Substitutions in a minibinder against an Alkalispirochaeta DUF6933 protein

The target was a DUF6933 domain-containing protein from Alkalispirochaeta.

Target sequence: MILRLTAKSLKKIRTTEIDHEENQEKEKSLNEWYVNHFTLDRKGFFIITESKSLYSKIVPSAGSSKRKAFEVMIKNAFQEIENDHDFAKDKLSEEDMLICKTNNRSILGSQTDLIRMAKGIYYCHFEDADLSKINETPMSYTGSFPNKDIMEEIRKRKCF

Starting binder sequence: MREIIRSMRDLRKSYLRLVRRAVRRYERHGAGDPEAKRRLRRFLARLYDAYSEVAHKLAAKLQ

Computed backbone of the complex, before any changes:
Amino acid sequence: MILRLTAKSLKKIRTTEIDHEENQEKEKSLNEWYVNHFTLDRKGFFIITESKSLYSKIVPSAGSSKRKAFEVMIKNAFQEIENDHDFAKDKLSEEDMLICKTNNRSILGSQTDLIRMAKGIYYCHFEDADLSKINETPMSYTGSFPNKDIMEEIRKRKCF
Amino acid sequence: MREIIRSMRDLRKSYLRLVRRAVRRYERHGAGDPEAKRRLRRFLARLYDAYSEVAHKLAAKLQ
Repeated sequence: MILRLTAKSLKKIRTTEIDHEENQEKEKSLNEWYVNHFTLDRKGFFIITESKSLYSKIVPSAGSSKRKAFEVMIKNAFQEIENDHDFAKDKLSEEDMLICKTNNRSILGSQTDLIRMAKGIYYCHFEDADLSKINETPMSYTGSFPNKDIMEEIRKRKCF
Repeated sequence: MREIIRSMRDLRKSYLRLVRRAVRRYERHGAGDPEAKRRLRRFLARLYDAYSEVAHKLAAKLQ
């Protein structure tokens, strides 16, 4: 699995070493996720975005000040996705993770828009905000919903 | 189809610009003021409802 971190995200986890993605060959869908860092009401967060669907998970960044702690946080975030969608096989949290740099401005632009949407949702409800609602609106530049675009790949993982 | 996708993108950009302006104004001038917080919540809720209604109508045309 490839995690593509922005410069801000790499600085947040204090990582100076990135992995070489040419040493890993993954043919599975849901294999590339973009990670960006942002602040919201003076709290730090990561947004973790699947590169094709733009499906996103937002988690607190507190306690992720080292690469190992960050990898644990990412595995926990994937476990939440798996539980929310009743994964029966091909669990995301069981994949080996490569930490790499971002390489697609269009995905980063979409991720910035998702962050702004999340801020809009947060300031409607504050502590009661459901930030997963960023996946339920047609926010994609492709005219698609992140929840809809990821559903075929999720469906494949719900059955043995 | 291209015109609809372009309209969705333009609508999203307009929505997000208004959200950014309202949030920045609150953070600079309204933080700690309960009335400013209530005004922000009401404005953003109304703005989201307007955006969402138009965005869903546009998305339905792509089906």

All structures and outcomes here were computed rather than measured, and real binding may differ.

The first mutant carried E27A, which left predicted affinity about level with that of the starting design. Binder E27, in helix 1, had formed a hydrogen bond to target Y123, whereas alanine made no lasting contact. That bond appeared dispensable here, although contacts also shifted around the binder's C-terminus. The starting design remained the template, meaning the best design so far and the one on which the next mutant was built.

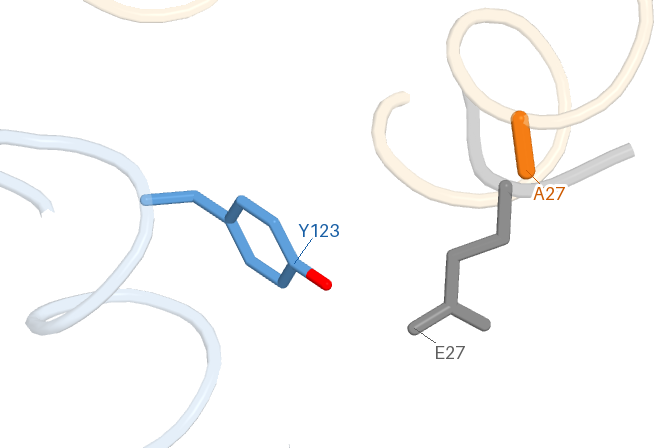
Binder substitution E27A beside target Y123, with the old side chain in gray, the new one in orange and the target in blue. In every panel, a dashed line is a polar contact in that particular model; the text goes by what most predictions agree on, which may be fewer bonds.

With V19I and A59P together, the modelled interface was no better or worse. Binder V19 had only grazed target R116 and G120, and the larger isoleucine settled against G120. In helix 2, proline lay against target S144, where alanine had met P138 and F145. Gains and losses may have cancelled out, and neither substitution was kept.

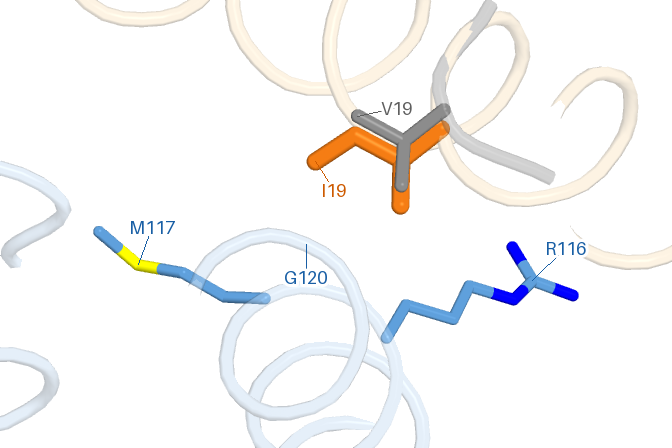
V19I with target R116, M117 and G120.

Combining K13L with Y15E made the modelled interface deteriorate sharply, and the binder could no longer be placed reliably. Binder K13 had made no consistent contact and Y15 had only brushed target M117, so the old contacts explained little. A charged glutamate near that nonpolar methionine may have been costly, but neither substitution was tested alone. Both were dropped.

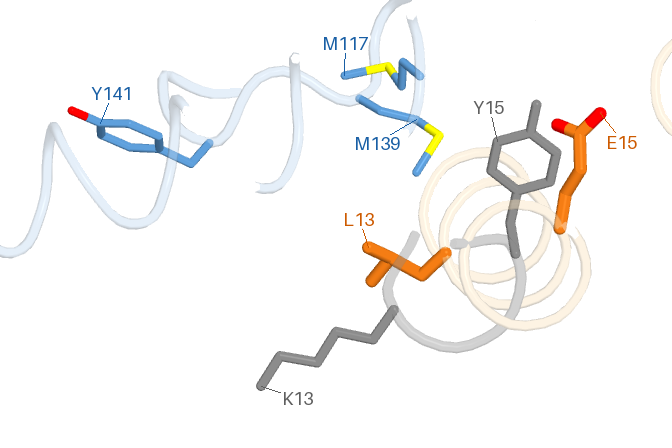
Y15E and K13L with target M117, M139 and Y141.

R20A raised predicted affinity. Binder R20, in helix 1, had held its positive charge close to that of target R116, while alanine only skimmed this residue. Relief of repulsion was the likely reason for the gain, which came even though binder R12 lost its salt bridge to target D113. This mutant became the template.

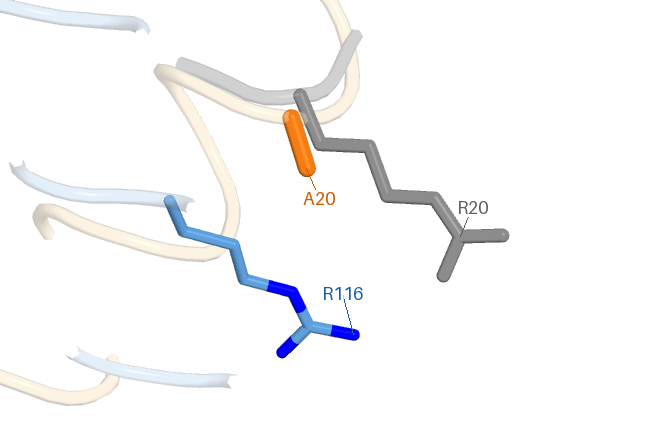
R20A beside target R116.

E27A was then made on the new template, and predicted affinity was much lower. As before, the hydrogen bond to target Y123 disappeared, and the return of the salt bridge between binder R12 and target D113 did not compensate. The contacts did not explain why the same loss mattered so much more alongside R20A, but a substitution tolerated in one background evidently need not be tolerated in another. Binder E27 was retained.

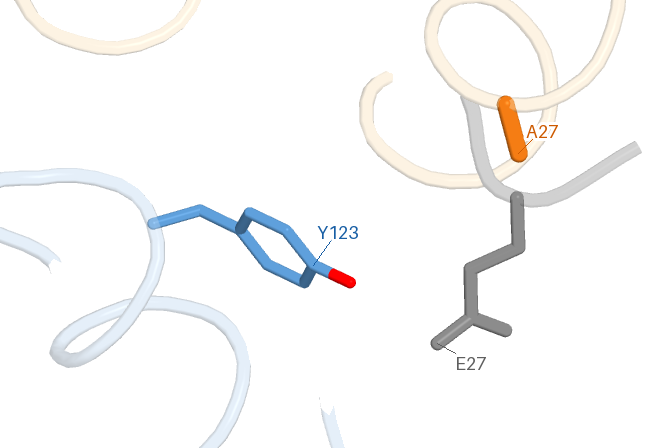
E27A, in the R20A background, beside target Y123.

The modelled interface improved with L16Y and R41K. Binder L16 had rested against target D113, R116 and M117. Tyrosine preserved those contacts and added hydrogen bonding to the side chain and backbone of D113, its ring and hydroxyl apparently suiting a patch that is partly nonpolar and partly charged. In helix 2, lysine gave up the arginine's hydrogen bond to the backbone of target C124 but lay along C124, H125 and F126. Binder R12 also regained its salt bridge. The tyrosine offered the more obvious explanation, although the two effects were not separated. Both substitutions entered the template.

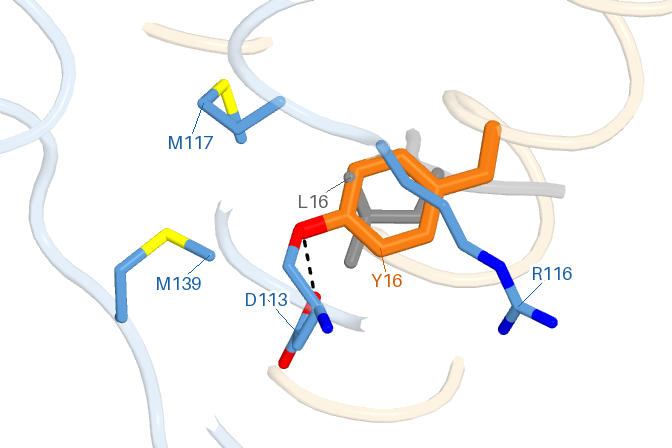
L16Y with target D113, R116, M117 and M139.

Predicted affinity fell steeply with V23D. Binder V23, in helix 1, had nestled against target K119 and Y123, and with aspartate there the binder had no dependable position on the target. Although a nearby lysine might seem to invite an acid, the valine probably supplied nonpolar contact with the lysine's carbon chain and the tyrosine ring, where a carboxylate would be costly to bury. The valine stayed.

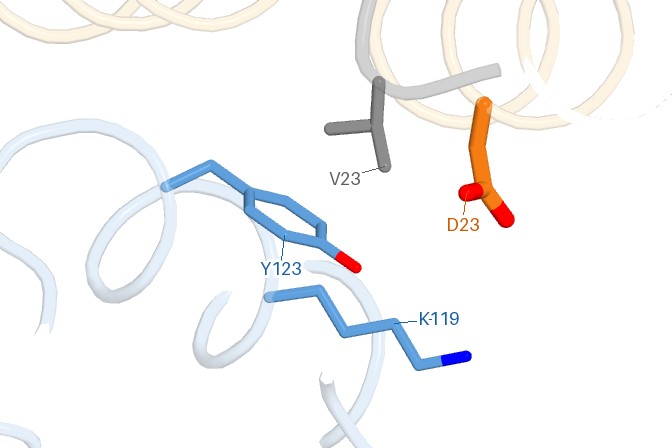
V23D with target K119 and Y123.

The next mutant paired L44V with A59V, both in helix 2, and its modelled interface was far poorer. Binder L44 had contacted target Y123, and valine touched G120 and C124 as well. At binder position 59, alanine had fitted against target P138 and F145, but valine kept only a marginal contact with P138. Binder V19, V23 and Y48 lost contacts too, suggesting that the altered side-chain sizes had disturbed the seating of both helices. The pair was discarded.

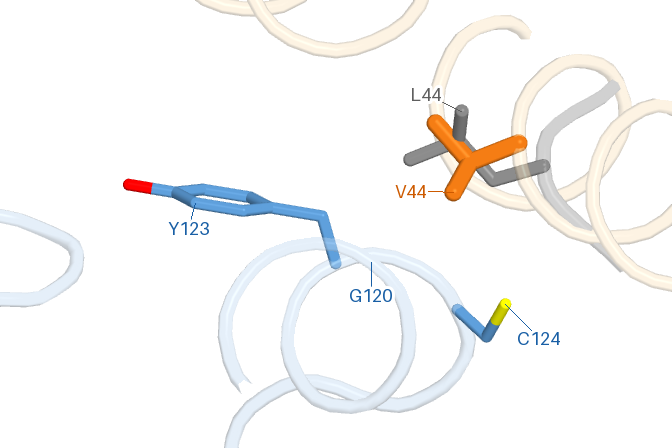
L44V with target G120, Y123 and C124.

R12G with V19H also caused a severe deterioration, leaving the modelled binding position uncertain. Glycine removed the binder arginine that had paired with target D113, and it tends to destabilize helices. Histidine put a larger, more polar ring where binder V19 had sat closely against target K119 and G120. Either could have been responsible, and the template was unchanged.

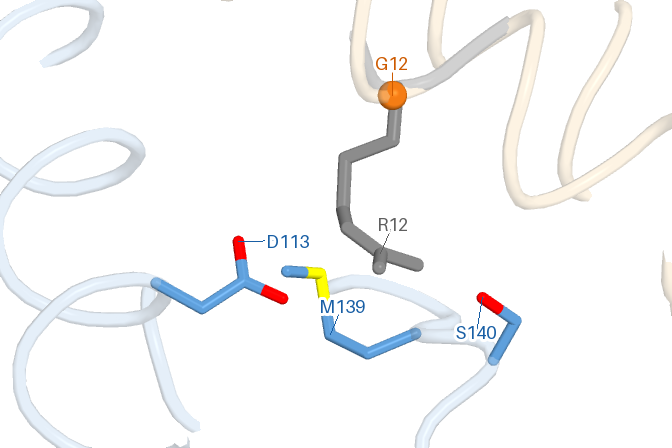
R12G, with the mutant laid onto the earlier design's pose, near target D113, M139 and S140.

For Y16V with Q63I, predicted affinity was much lower. Valine at binder position 16 still touched target D113, R116 and M117, but could not reproduce the tyrosine's hydrogen bonds to D113. The binder's terminal Q63 had scarcely reached target F145, and isoleucine found no regular partner. Since little contact was lost at the terminus, the missing tyrosine was the likelier cause, in keeping with the earlier gain when it was introduced. Neither substitution was carried forward.

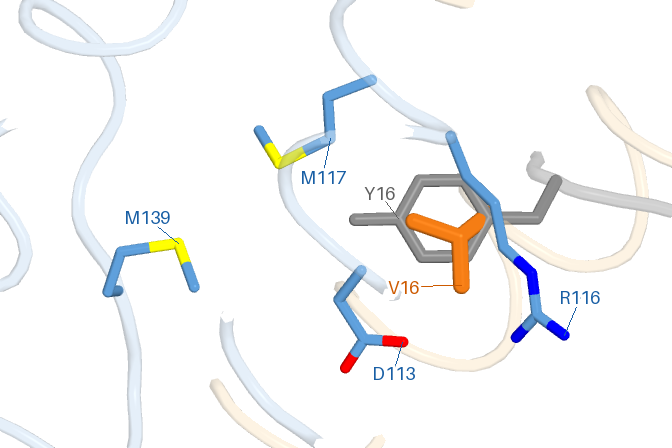
Y16V with target D113, R116, M117 and M139.

R9I and A45G together made little difference to predicted affinity. Before and after, binder position 9 only grazed target S140, and position 45 only grazed target C124. Both seemed peripheral enough to accept quite different side chains, and the template stayed as it was.

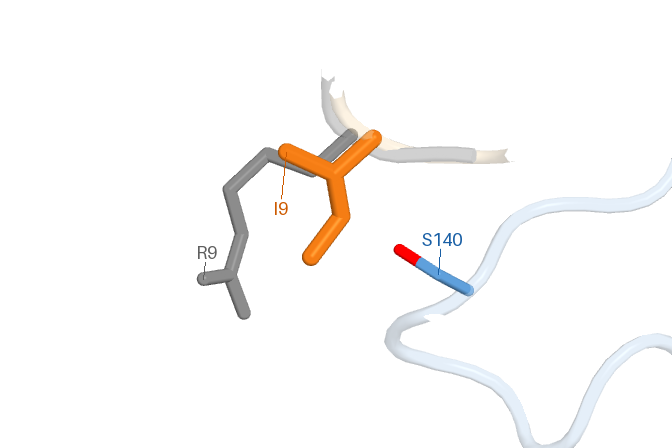
R9I beside target S140.

Y26I combined with Q63Y gave a markedly worse modelled interface. Binder position 26 switched from target F126 to Y123, and the new terminal tyrosine leaned on target F145. Away from both substitutions, binder Y16 lost its hydrogen bonds to target D113, and binder V19 parted from target K119. The new local contacts may have come at the expense of the fit along helix 1, though neither substitution could be singled out. The mutant was set aside.

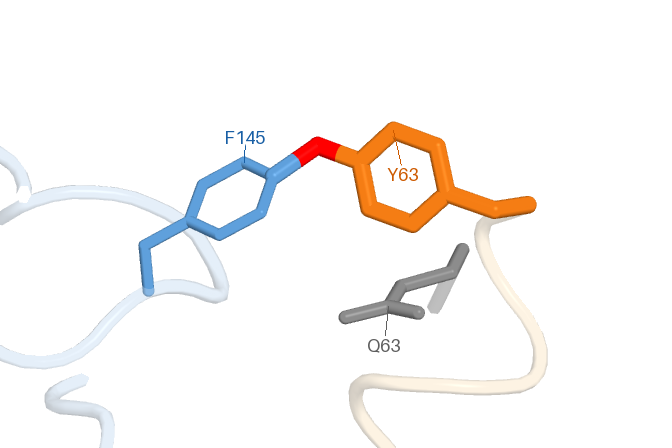
Q63Y beside target F145.

On its own, A59K lowered predicted affinity. Binder A59 had fitted against target P138 and F145. Lysine left F145, touched P138 and S144, and formed hydrogen bonds to the target backbone at P138 and G143. Meanwhile, the side chain of target D113 lost its salt bridge with binder R12 and its hydrogen bond with binder Y16. Accommodating the long lysine plausibly shifted the binder away from more valuable interactions, and alanine was kept.

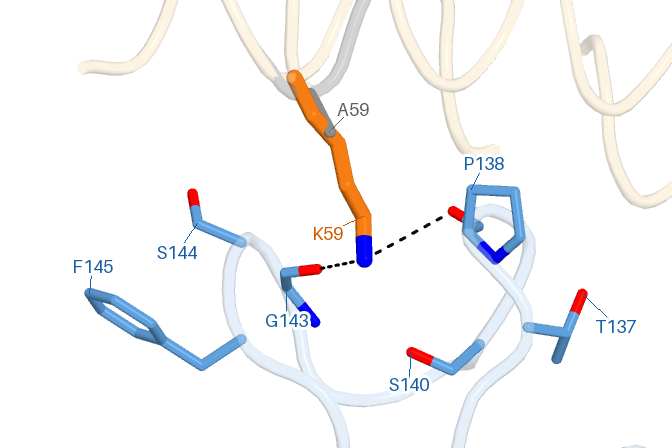
A59K with target T137, P138, S140, G143, S144 and F145.

I5L and A20D, both in helix 1, gave higher predicted affinity. Binder I5 had only brushed target S140, whereas leucine rested on T142. Binder A20 had no stable contact in the template, but aspartate formed salt bridges with target R116 and K119. The progression from arginine through alanine to aspartate suggested that this basic patch favored an opposite charge, although the leucine may have shared in the gain. This mutant became the template.

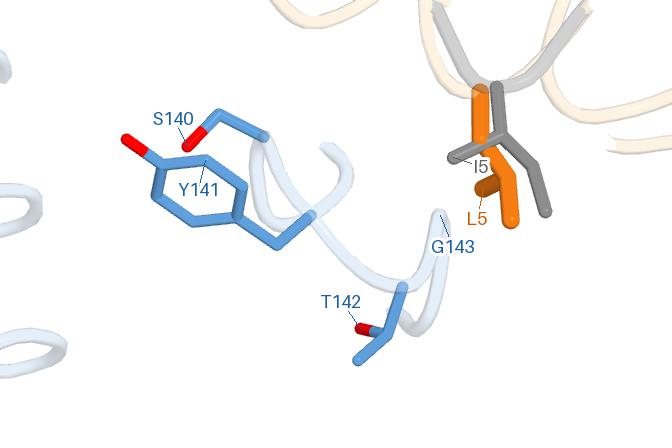
I5L with target S140, Y141, T142 and G143.

The modelled interface held steady with L40V and Y48L. The shorter valine at binder position 40 kept target F126 but no longer reached Y123. Binder Y48 had covered target M117, I121 and T137, while leucine met I121 and C124. This stretch of helix 2 appeared to tolerate smaller side chains that were still hydrophobic, but the pair was not adopted.

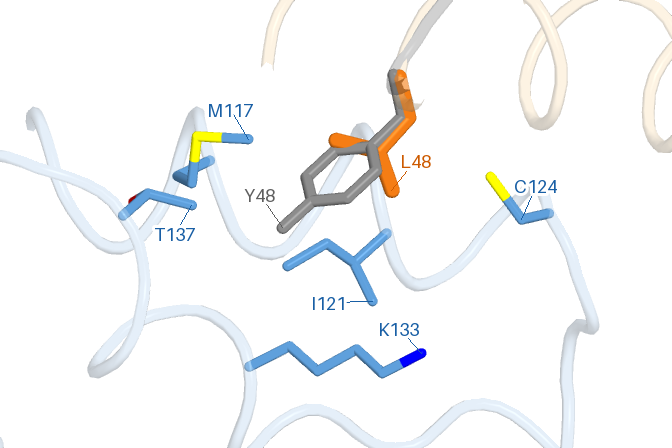
Y48L with target M117, I121, C124, K133 and T137.

After H56W, predicted affinity was essentially unchanged. Binder H56 had formed a hydrogen bond to the backbone of target E136 and lain against F145. Tryptophan instead contacted target P138 and P146, apparently an even trade of a polar interaction for nonpolar contact with prolines. The template kept its histidine.

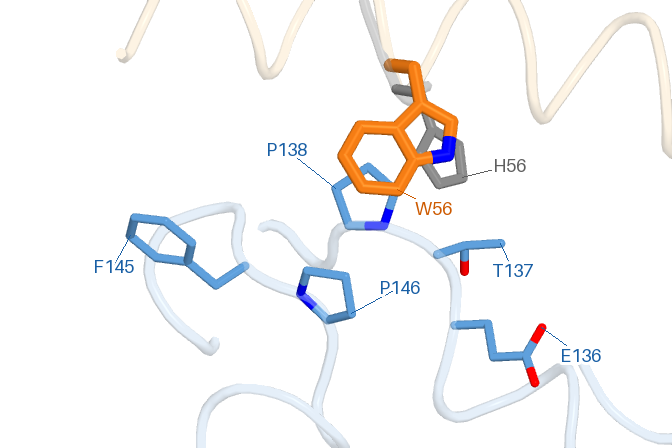
H56W with target E136, T137, P138, F145 and P146.

L62V neither improved nor worsened the modelled interface appreciably. Near the end of helix 2, binder L62 had made glancing contact with target T142 and G143, and valine touched S144 just as lightly. Binder Q63 picked up contacts with target S144 and F145, while binder H56 lost F145. These looked like minor rearrangements at the rim, and the substitution was not retained.

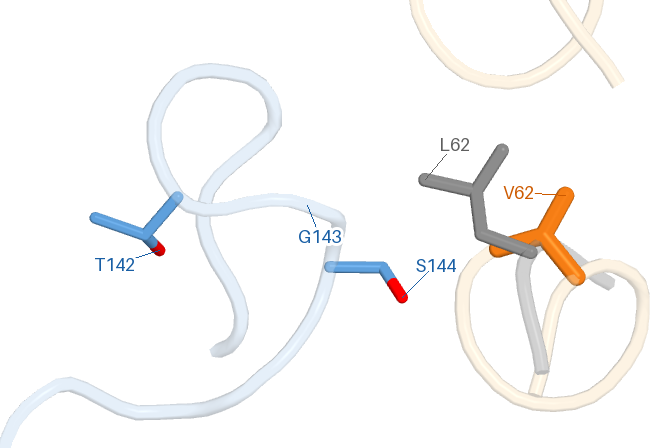
L62V with target T142, G143 and S144.

The best design overall was the template produced by I5L and A20D. It differed from the start by I5L, L16Y, R20D and R41K, its predicted affinity was far higher, and its interface was modelled with confidence.

Final binder sequence: MREILRSMRDLRKSYYRLVDRAVRRYERHGAGDPEAKRRLKRFLARLYDAYSEVAHKLAAKLQ

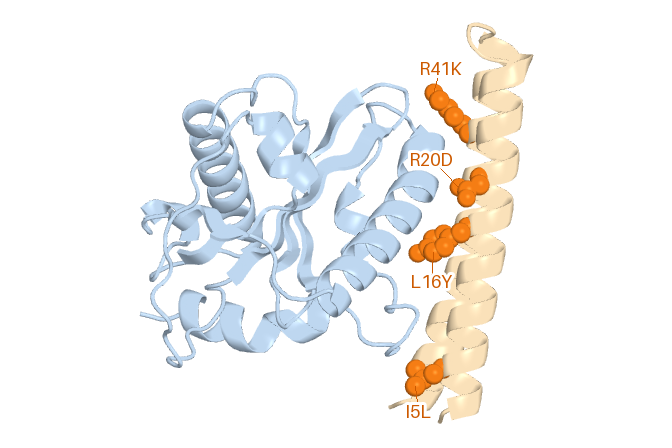
The whole final complex, with the target in pale blue, the binder in pale orange and the side chains that differ from the start as orange spheres.

Taken together, the predictions favored a binder whose first helix matched the target's surface from D113 to Y123. That meant a tyrosine at binder position 16 to hydrogen-bond with target D113, an acid at binder position 20 facing target R116 and K119, and compact hydrophobic residues at binder positions 19 and 23 against target K119, G120 and Y123. Binder R12 added a salt bridge to target D113, though one improvement occurred without it, and binder E27 was safer kept despite its unclear role.

On helix 2, the favored design placed hydrophobic side chains at binder positions 40, 44, 48 and 51 over target M117, I121, Y123 and F126, with some latitude in size at 40 and 48. It also had binder K41 along target C124 to F126, and a small residue at binder position 59 against target P138 and F145. Binder positions 9, 45, 56 and 62 accepted the substitutions tried. The predictions disfavored a positive charge at binder position 20, an acid at 23 and possibly at 15, a long lysine at 59, and new contacts at the edge of the site that came with the loss of hydrogen bonding between binder Y16 and target D113.